# Changing a minibinder against a PqqD family protein

An exposed strand offers backbone hydrogen bonds to a partner, but water competes for them, and the partner must also fit the side chains alongside. That was the problem posed by this site on a PqqD family protein from unclassified Gemmatimonadota, where strands, loops and helices present a mix of nonpolar, aromatic and charged groups. Every structure and binding outcome described here was computed rather than measured.

Target sequence: MRLPTADPQVICCGVAGGAVLLSTEQEVYYGLNTVGAYVWEHLPPVCQTVEQLSAALSALHPDVPVESIRADIQELLDALGAHGLVHSPVGAPTCDDSVAPHSVS

Starting binder, 80 residues: SLQRRRGGEDFYMMFRATRERMERILSREYRSREEMRREFRREFREYEDVYDLEEMFEWFYRNFEDLKRVHRELRRRLRQ

Here is the predicted structure of the unmutated complex.
Amino acid sequence: MRLPTADPQVICCGVAGGAVLLSTEQEVYYGLNTVGAYVWEHLPPVCQTVEQLSAALSALHPDVPVESIRADIQELLDALGAHGLVHSPVGAPTCDDSVAPHSVS
Amino acid sequence: SLQRRRGGEDFYMMFRATRERMERILSREYRSREEMRREFRREFREYEDVYDLEEMFEWFYRNFEDLKRVHRELRRRLRQ
Repeated sequence: MRLPTADPQVICCGVAGGAVLLSTEQEVYYGLNTVGAYVWEHLPPVCQTVEQLSAALSALHPDVPVESIRADIQELLDALGAHGLVHSPVGAPTCDDSVAPHSVS
Repeated sequence: SLQRRRGGEDFYMMFRATRERMERILSREYRSREEMRREFRREFREYEDVYDLEEMFEWFYRNFEDLKRVHRELRRRLRQ
């Protein structure tokens, strides 16, 4: 599943405990913890799919099931979208399967 | 962190605050951590049933100098 992209009017600044986002349009601040900052920093073009981002986080948190990580990422992405901080890519017609490879040589 | 999700609200989003609220919190001089905690909790009282205000305050306190820097930078950019 393709990741949304960061809204270009959102400013992100790193802090020791994560990151701060500012929606310059809304003039609202959003504080993210270290994992939330990681997700934000790995939005396109760093990662392109939720599966890629989940795999990267899973490698850093091997004691957490990858399905739990994916669910948490999706929930954060939904919240970011609801606040207008990210938006879905245009025209991603996938009929029967995702474009992300599920096997690696 | 990542493995713990609270029902209904954001587990990775520590706070949400208007610019005016941030200005009020970050532009003040505090005589002590306890004074800052009291004023912070007063400012965010309306979110008490949405966020853990103690955890939110601890995050703010830990990152306070960074938050002041970020706020100054954003004021400068908005004055362009």

In the starting model, the binder's strand paired with target Y29 and G31. The loop before it lay against the target's helices, and the binder's third helix covered the region from target I11 to L22. Each trial changed the parent sequence, meaning the best design up to that point.

## Trial 1: D to E at 66, L to F at 67, L to Q at 74

With D to E at position 66, L to F at position 67 and L to Q at position 74, all in the third helix, predicted binding weakened. Binder E66 stayed against target V15 but lost the hydrogen bond to the A16 backbone, while binder F67 gained fuller contact with target V20. Binder L74 had covered target I11, L22 and Y29, whereas glutamine reached only L22. A polar amide probably suited that nonpolar patch poorly, though no change was isolated. None was kept.

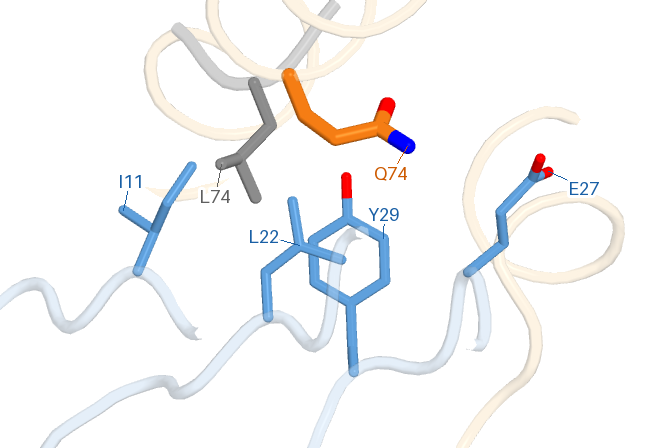
L to Q at position 74, with the old side chain gray, the new one orange, and target I11, L22, E27 and Y29 blue. Here and below, any dashes link polar atoms that lie close in one sampled model; the text follows the consensus of the predictions, so the two can differ.

## Trial 2: L to F at 2, R to T at 16, L to K at 74

Against the parent sequence, L to F at position 2, R to T at position 16 and L to K at position 74 were predicted to make a poorer binder. Binder loop position 2 lost target V35 and I69. In the binder's strand, the shorter T16 kept target Y30 but gave up V28 and the hydrogen bond to H83. Binder K74 lost target I11 and brought charge to a nonpolar patch. Any of these could have contributed, and all were dropped.

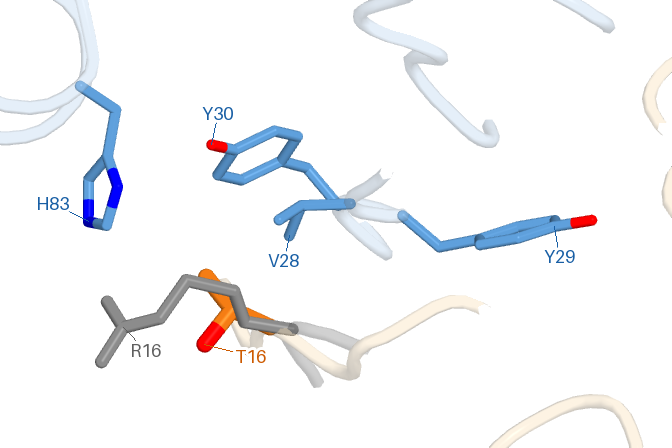
R to T at position 16, with target V28, Y29, Y30 and H83.

## Trial 3: Q to D at 3

Were Q to D at position 3 adopted, the target was expected to be held about as tightly. This loop glutamine had only grazed target V64 and D72, and aspartate found no lasting partner, so little seemed to be at stake. Glutamine stayed.

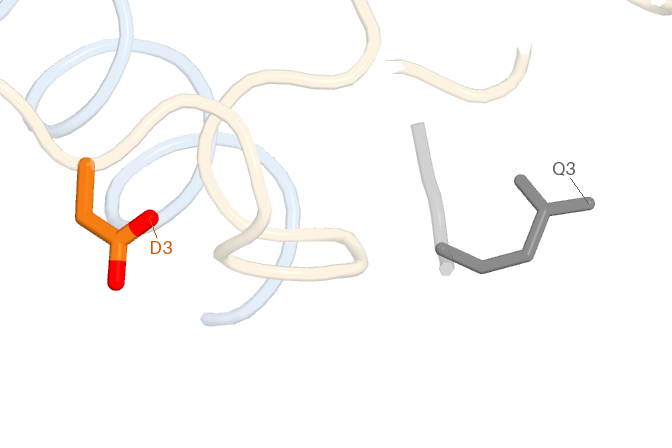
Q to D at position 3, with the old binder laid onto the new pose and no target residue near enough to draw.

## Trial 4: F to Y at 15

With F to Y at position 15, predicted binding held steady. This strand residue kept its backbone hydrogen bond to target G31 but stopped packing against Y29, Y30 and G31. Nearby, the backbone bond to target N33 passed from binder Y12 to M13. The rearrangement may have offset the lost packing, and the change was not kept.

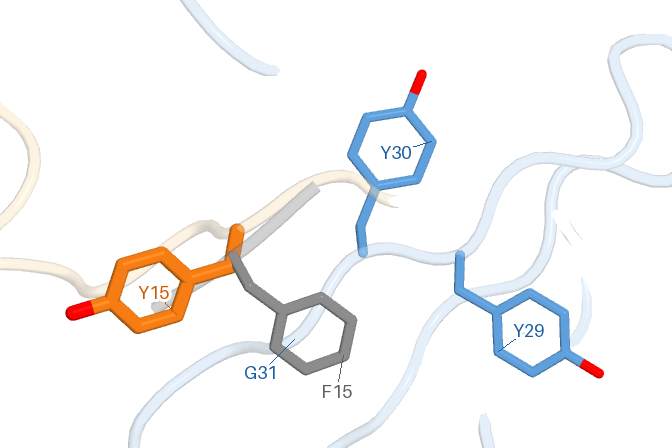
F to Y at position 15, with target Y29, Y30 and G31.

## Trial 5: M to L at 14

Against the parent sequence, M to L at position 14 was predicted to leave binding essentially unchanged. Leucine reproduced methionine's backbone bond to target G31 and its contacts with G31, L32 and N33, as might be expected of a similarly sized nonpolar side chain. Methionine stayed in the strand.

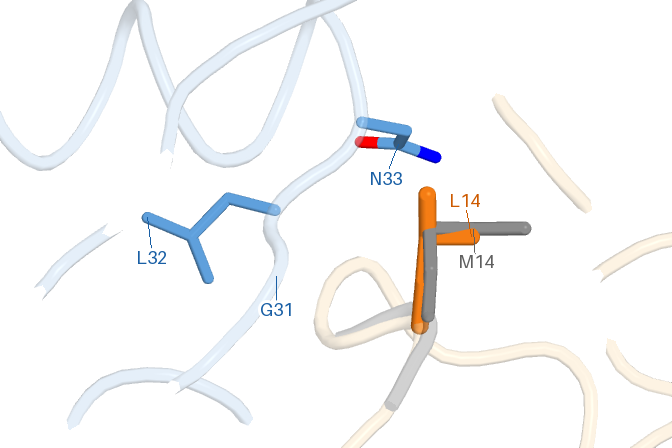
M to L at position 14, with target G31, L32 and N33.

## Trial 6: R to P at 19

On adopting R to P at position 19, the binder was predicted to hold the target more tightly. Arginine's salt bridge and backbone hydrogen bond to target E27 disappeared, while proline still rested against E27 and Y29. The binder's loop also shifted: F11 gained target H61 and I69, and binder Y12 gained target E75 but lost its backbone bond to N33.

Proline restricts the backbone and often suits the start of a helix, so it may have steadied the binder's first helix enough to outweigh the lost polar bonds. The change was carried forward.

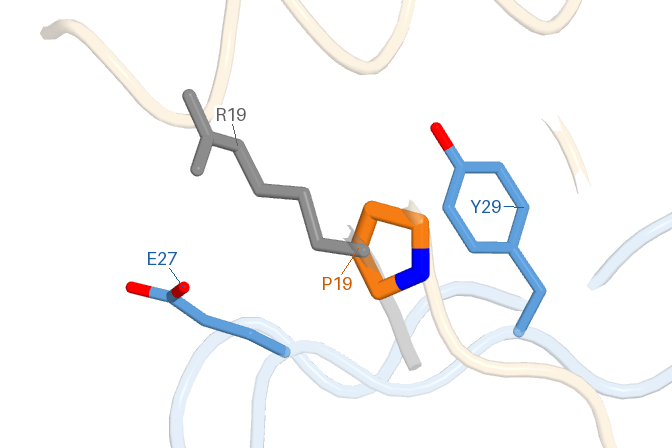
R to P at position 19, with target E27 and Y29.

## Trial 7: V to A at 70

With V to A at position 70, modelled binding stayed about level. The smaller side chain in the third helix kept target C13 and lost V20, suggesting that this contact with V20 was dispensable. The parent sequence kept valine.

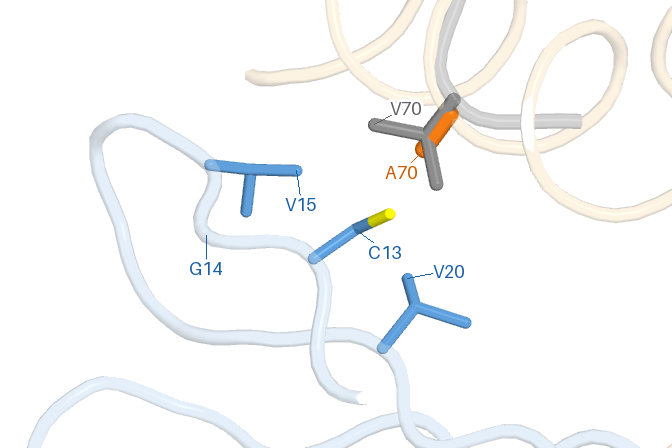
V to A at position 70, with target C13, G14, V15 and V20.

## Trial 8: H to Y at 71

Against the parent sequence, H to Y at position 71 was predicted to make a far better binder. In the third helix, histidine had both touched target Y29 and hydrogen-bonded to it, and tyrosine kept only the packing. A longer side chain may have covered the target's ring better, although the contacts alone did not explain so large a gain. The change was carried forward.

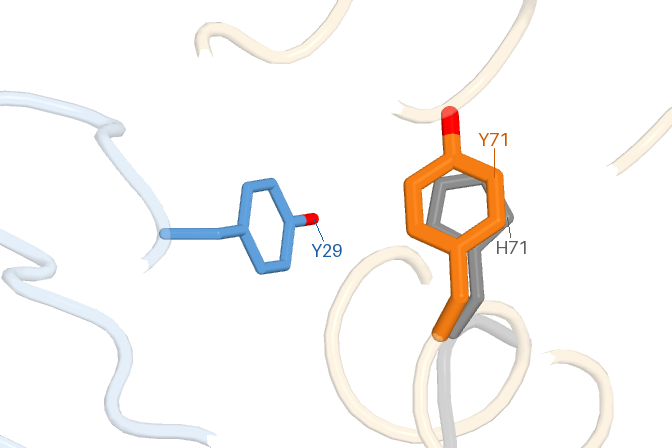
H to Y at position 71, with target Y29.

## Trial 9: R to K at 16, A to P at 17, D to R at 66

Were R to K at position 16, A to P at position 17 and D to R at position 66 adopted, the target was expected to be held far more weakly. Binder R16 had touched target V28 and Y30, binder A17 had paired with the target Y29 backbone, and binder D66 had met target V15. The changed binder could not be placed reliably, so its contacts were unknown. Proline lacks the amide hydrogen used in strand pairing, making it a plausible but unproven cause. All were discarded.

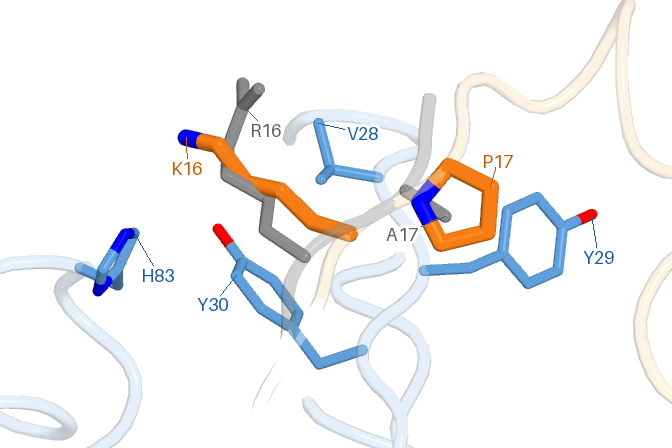
R to K at position 16 and A to P at position 17, with target V28, Y29, Y30 and H83.

## Trial 10: N to W at 63, R to N at 75, R to M at 77

With N to W at position 63, R to N at position 75 and R to M at position 77, predicted binding held steady. Along the binder's third helix, W63 traded a hydrogen bond to the target G17 backbone for packing against A16 and G17. Binder N75 gained a backbone hydrogen bond with target Y29, while binder M77 largely withdrew from target I11. Gains and losses may have cancelled, and none of the changes was kept.

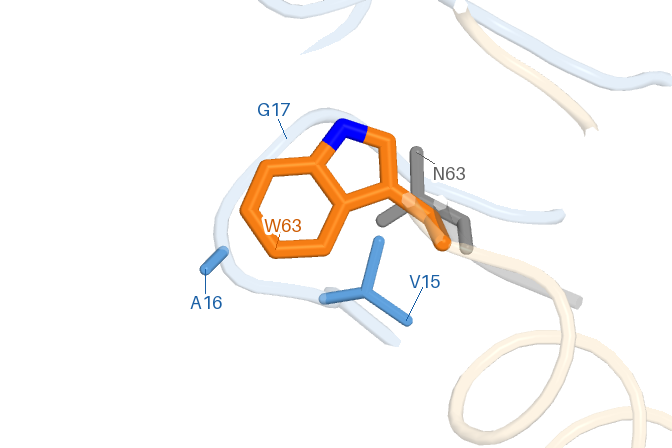
N to W at position 63, with target V15, A16 and G17.

## Trial 11: A to Y at 17, V to I at 70, L to F at 74

Against the parent sequence, A to Y at position 17, V to I at position 70 and L to F at position 74 were predicted to make a far poorer binder. Binder Y17 kept its backbone bond to target Y29 and added packing there. Binder I70 still met target C13 and V20, while binder F74 lost V20. Elsewhere, binder N63 lost its bond to target G17. Enlarging three interface side chains together may have disturbed a close fit. The set was dropped.

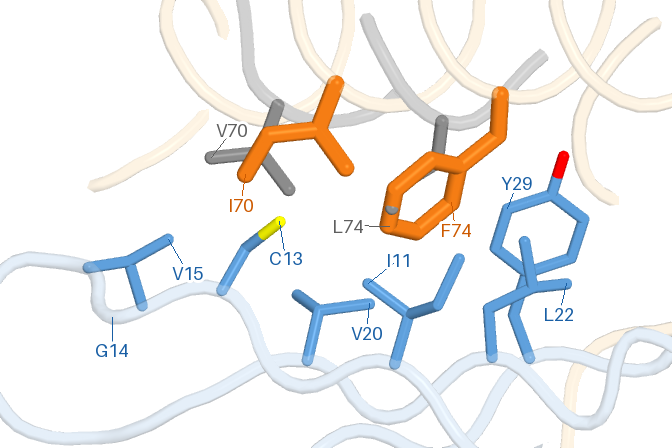
L to F at position 74 and V to I at position 70, with target residues including I11, C13, V20, L22 and Y29.

## Trial 12: M to F at 13, D to G at 49, V to A at 70

On adopting M to F at position 13, D to G at position 49 and V to A at position 70, the binder was predicted to grip the target more tightly. Binder loop residue F13 kept methionine's backbone bonds and packing with target N33, and loop position 49 had no lasting target contact in either form. Binder A70 again kept target C13 and lost V20. Around it, binder D66 bonded to the target A16 backbone, and binder L67 and E73 reached target V15 and C13, respectively.

The third helix may have seated better, but alanine alone had been neutral in an earlier parent sequence, so no single change earned the credit. All three were carried forward.

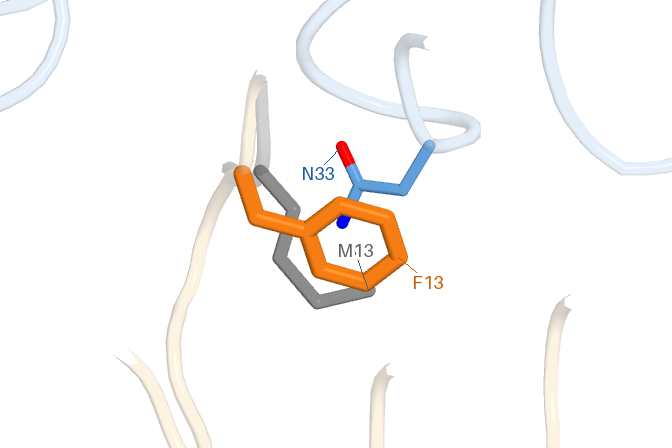
M to F at position 13, with target N33.

## Trial 13: R to Y at 69

With R to Y at position 69, computed binding stayed much the same. This third-helix residue exchanged a hydrogen bond to the target G14 backbone for contact with C13. Binder R77 gained a bond to the target C12 backbone as binder D66 lost its bond to target A16, apparently an even trade. Arginine stayed.

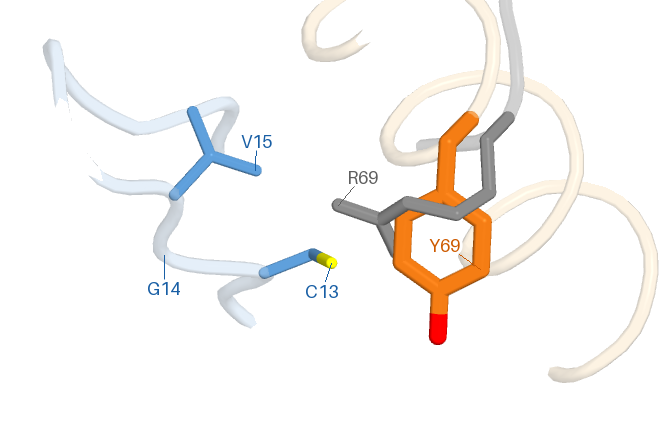
R to Y at position 69, with target C13, G14 and V15.

## Trial 14: A to I at 17, A to F at 70, R to L at 75

Against the parent sequence, A to I at position 17, A to F at position 70 and R to L at position 75 were predicted to make a much poorer binder. Binder I17 added packing to its backbone bond with target Y29, and binder F70 reached target V15 as well as C13. Binder L75 lost arginine's faint touch on target Y29. Elsewhere, binder P19 left target Y29 and binder N63 lost its bond to target G17, suggesting that the added bulk displaced other contacts. Nothing was kept.

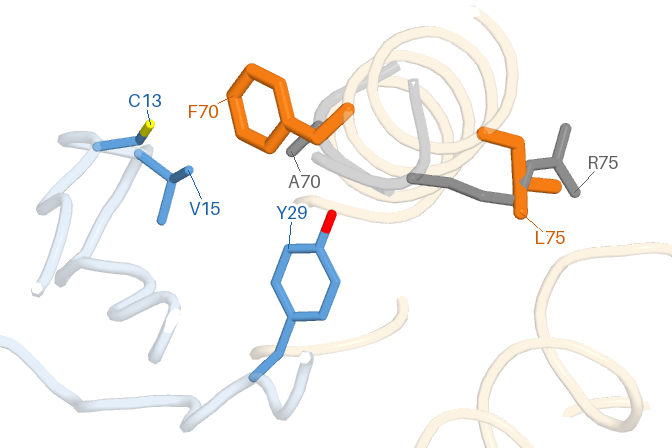
A to F at position 70 and R to L at position 75, with target C13, V15 and Y29 and the old binder laid onto the new pose.

## Trial 15: T to I at 18, W to Q at 59, A to Y at 70

Were T to I at position 18, W to Q at position 59 and A to Y at position 70 adopted, the target was expected to be held far more weakly. Binder loop position 18 lost a marginal contact with target Y29. Binder Q59 bonded to the backbone of target G17 and L32 but lacked tryptophan's packing against L32 and N33. Binder Y70 added target V15 and a bond to the G14 backbone, while binder N63 and D66 lost target G17 and V15, respectively. Crowding at position 70, loss of the tryptophan ring, or both could have been responsible. The changes were discarded.

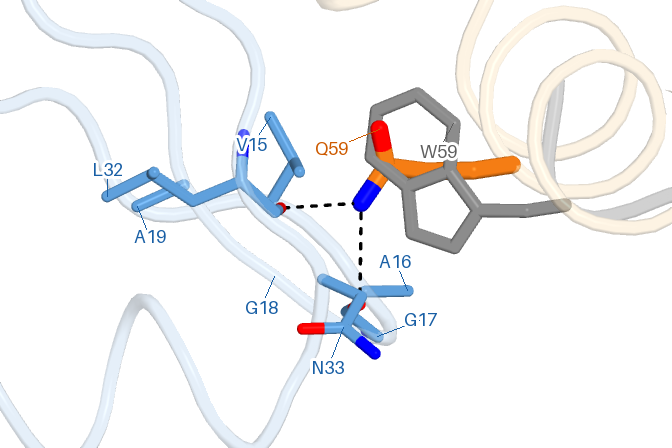
W to Q at position 59, with target V15 through A19, L32 and N33.

## Trial 16: R to L at 75

With R to L at position 75 alone, predicted binding held steady. Both side chains only brushed target Y29 from the third helix. This pointed to positions 17 and 70 as the likelier sources of the loss in trial 14. Arginine stayed.

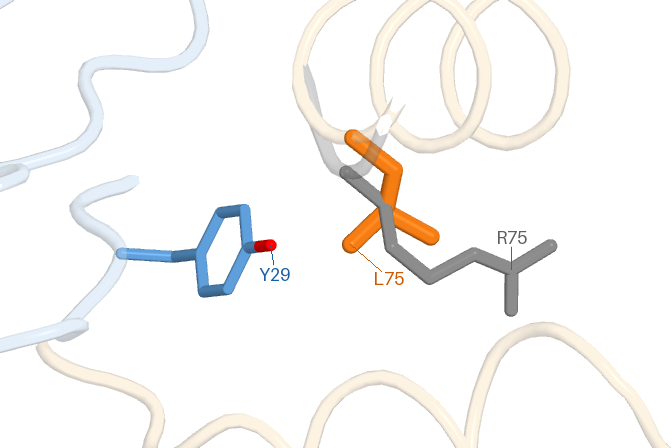
R to L at position 75, with target Y29.

## Trial 17: R to K at 16

Against the parent sequence, R to K at position 16 was predicted to give an equivalent binder. Lysine, also long and positively charged, preserved the strand's contacts with target V28 and Y30. The loss in trial 9 therefore more likely arose from binder P17 or R66. The change was not kept.

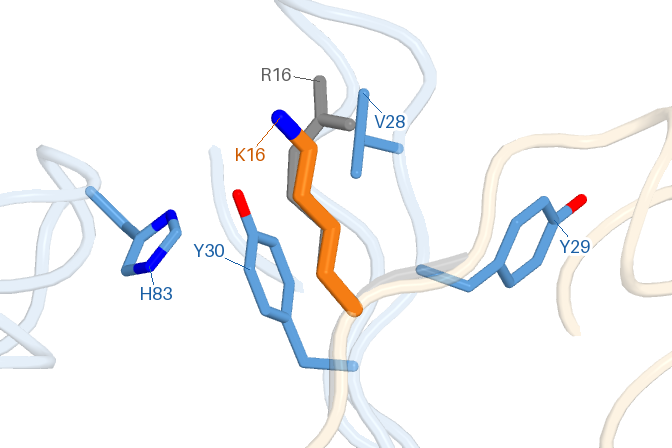
R to K at position 16, with target V28, Y29, Y30 and H83.

## Trial 18: Y to R at 71

Were Y to R at position 71 adopted, the target was expected to be held about equally tightly. Arginine lay against target Y29 as tyrosine had. Both reach farther than histidine and carry a flat group, so reach and surface may have mattered more than an aromatic ring. Tyrosine stayed.

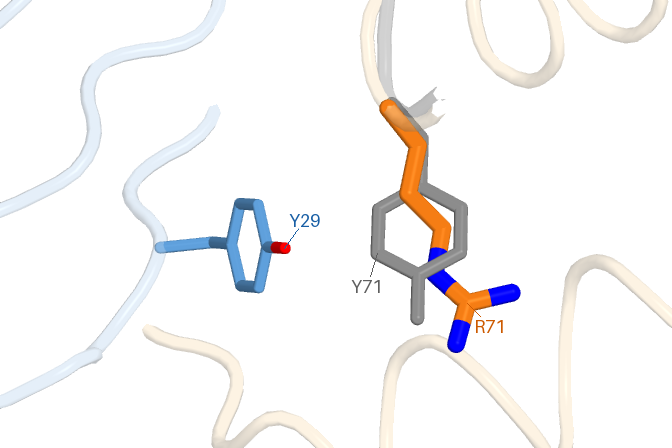
Y to R at position 71, with target Y29.

## Trial 19: N to Y at 63

With N to Y at position 63, modelled binding was about unchanged. Like tryptophan earlier, tyrosine replaced the hydrogen bond to the target G17 backbone with packing against A16 and G17. This target loop seemed to accept either interaction, and asparagine stayed.

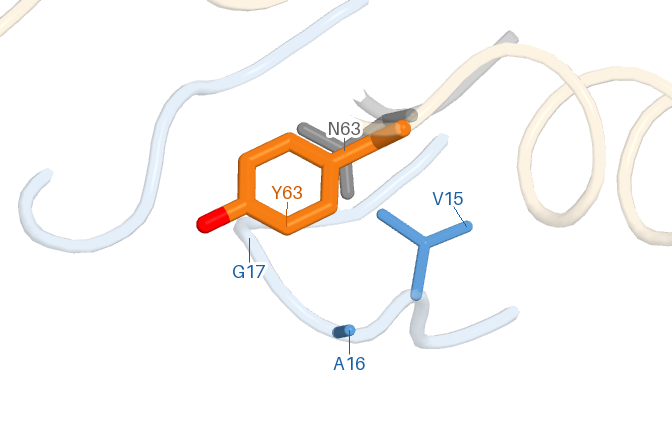
N to Y at position 63, with target V15, A16 and G17.

## The final design and what the target wants

The best design came from trial 12 and was predicted to bind far better than the start, with a confidently modelled interface. It carried M to F at position 13, R to P at position 19, D to G at position 49, V to A at position 70 and H to Y at position 71.

Final binder: SLQRRRGGEDFYFMFRATPERMERILSREYRSREEMRREFRREFREYEGVYDLEEMFEWFYRNFEDLKRAYRELRRRLRQ

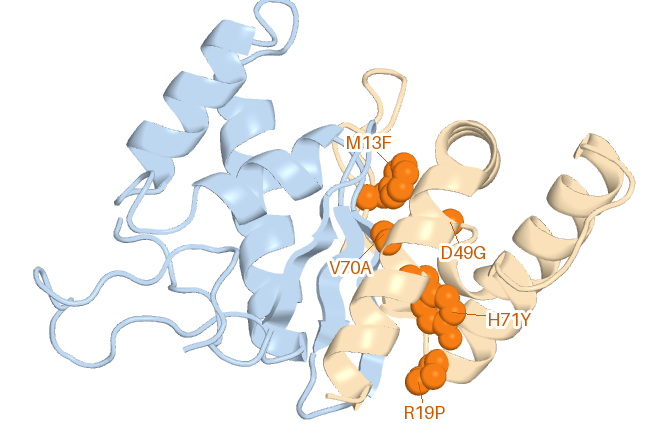
The final complex, with the target pale blue, the binder pale orange and side chains that differ from the start as orange spheres.

The predictions favored a binder whose positions 13, 15 and 17 paired through the backbone with target N33, G31 and Y29, while binder F11, Y12 and M14 laid aromatic and nonpolar side chains against the target's helices. The clearest preferences surrounded target Y29: proline at binder position 19, and a long, flat-ended side chain, tyrosine or arginine, at 71.

They also favored alanine at binder position 17, alanine or valine at 70, tryptophan at 59, and leucine at 74 over target I11, C13, V20, L22 and Y29. They disfavored proline or bulk at 17, large rings at 70 and polar residues at 74, although those warnings all came from combined changes. Position 16 accepted arginine or lysine, and positions 3, 63, 69 and 75 tolerated different chemistry. Overall, the predictions favored keeping the strand and third helix seated together, and new contacts from larger side chains did not by themselves make a design better.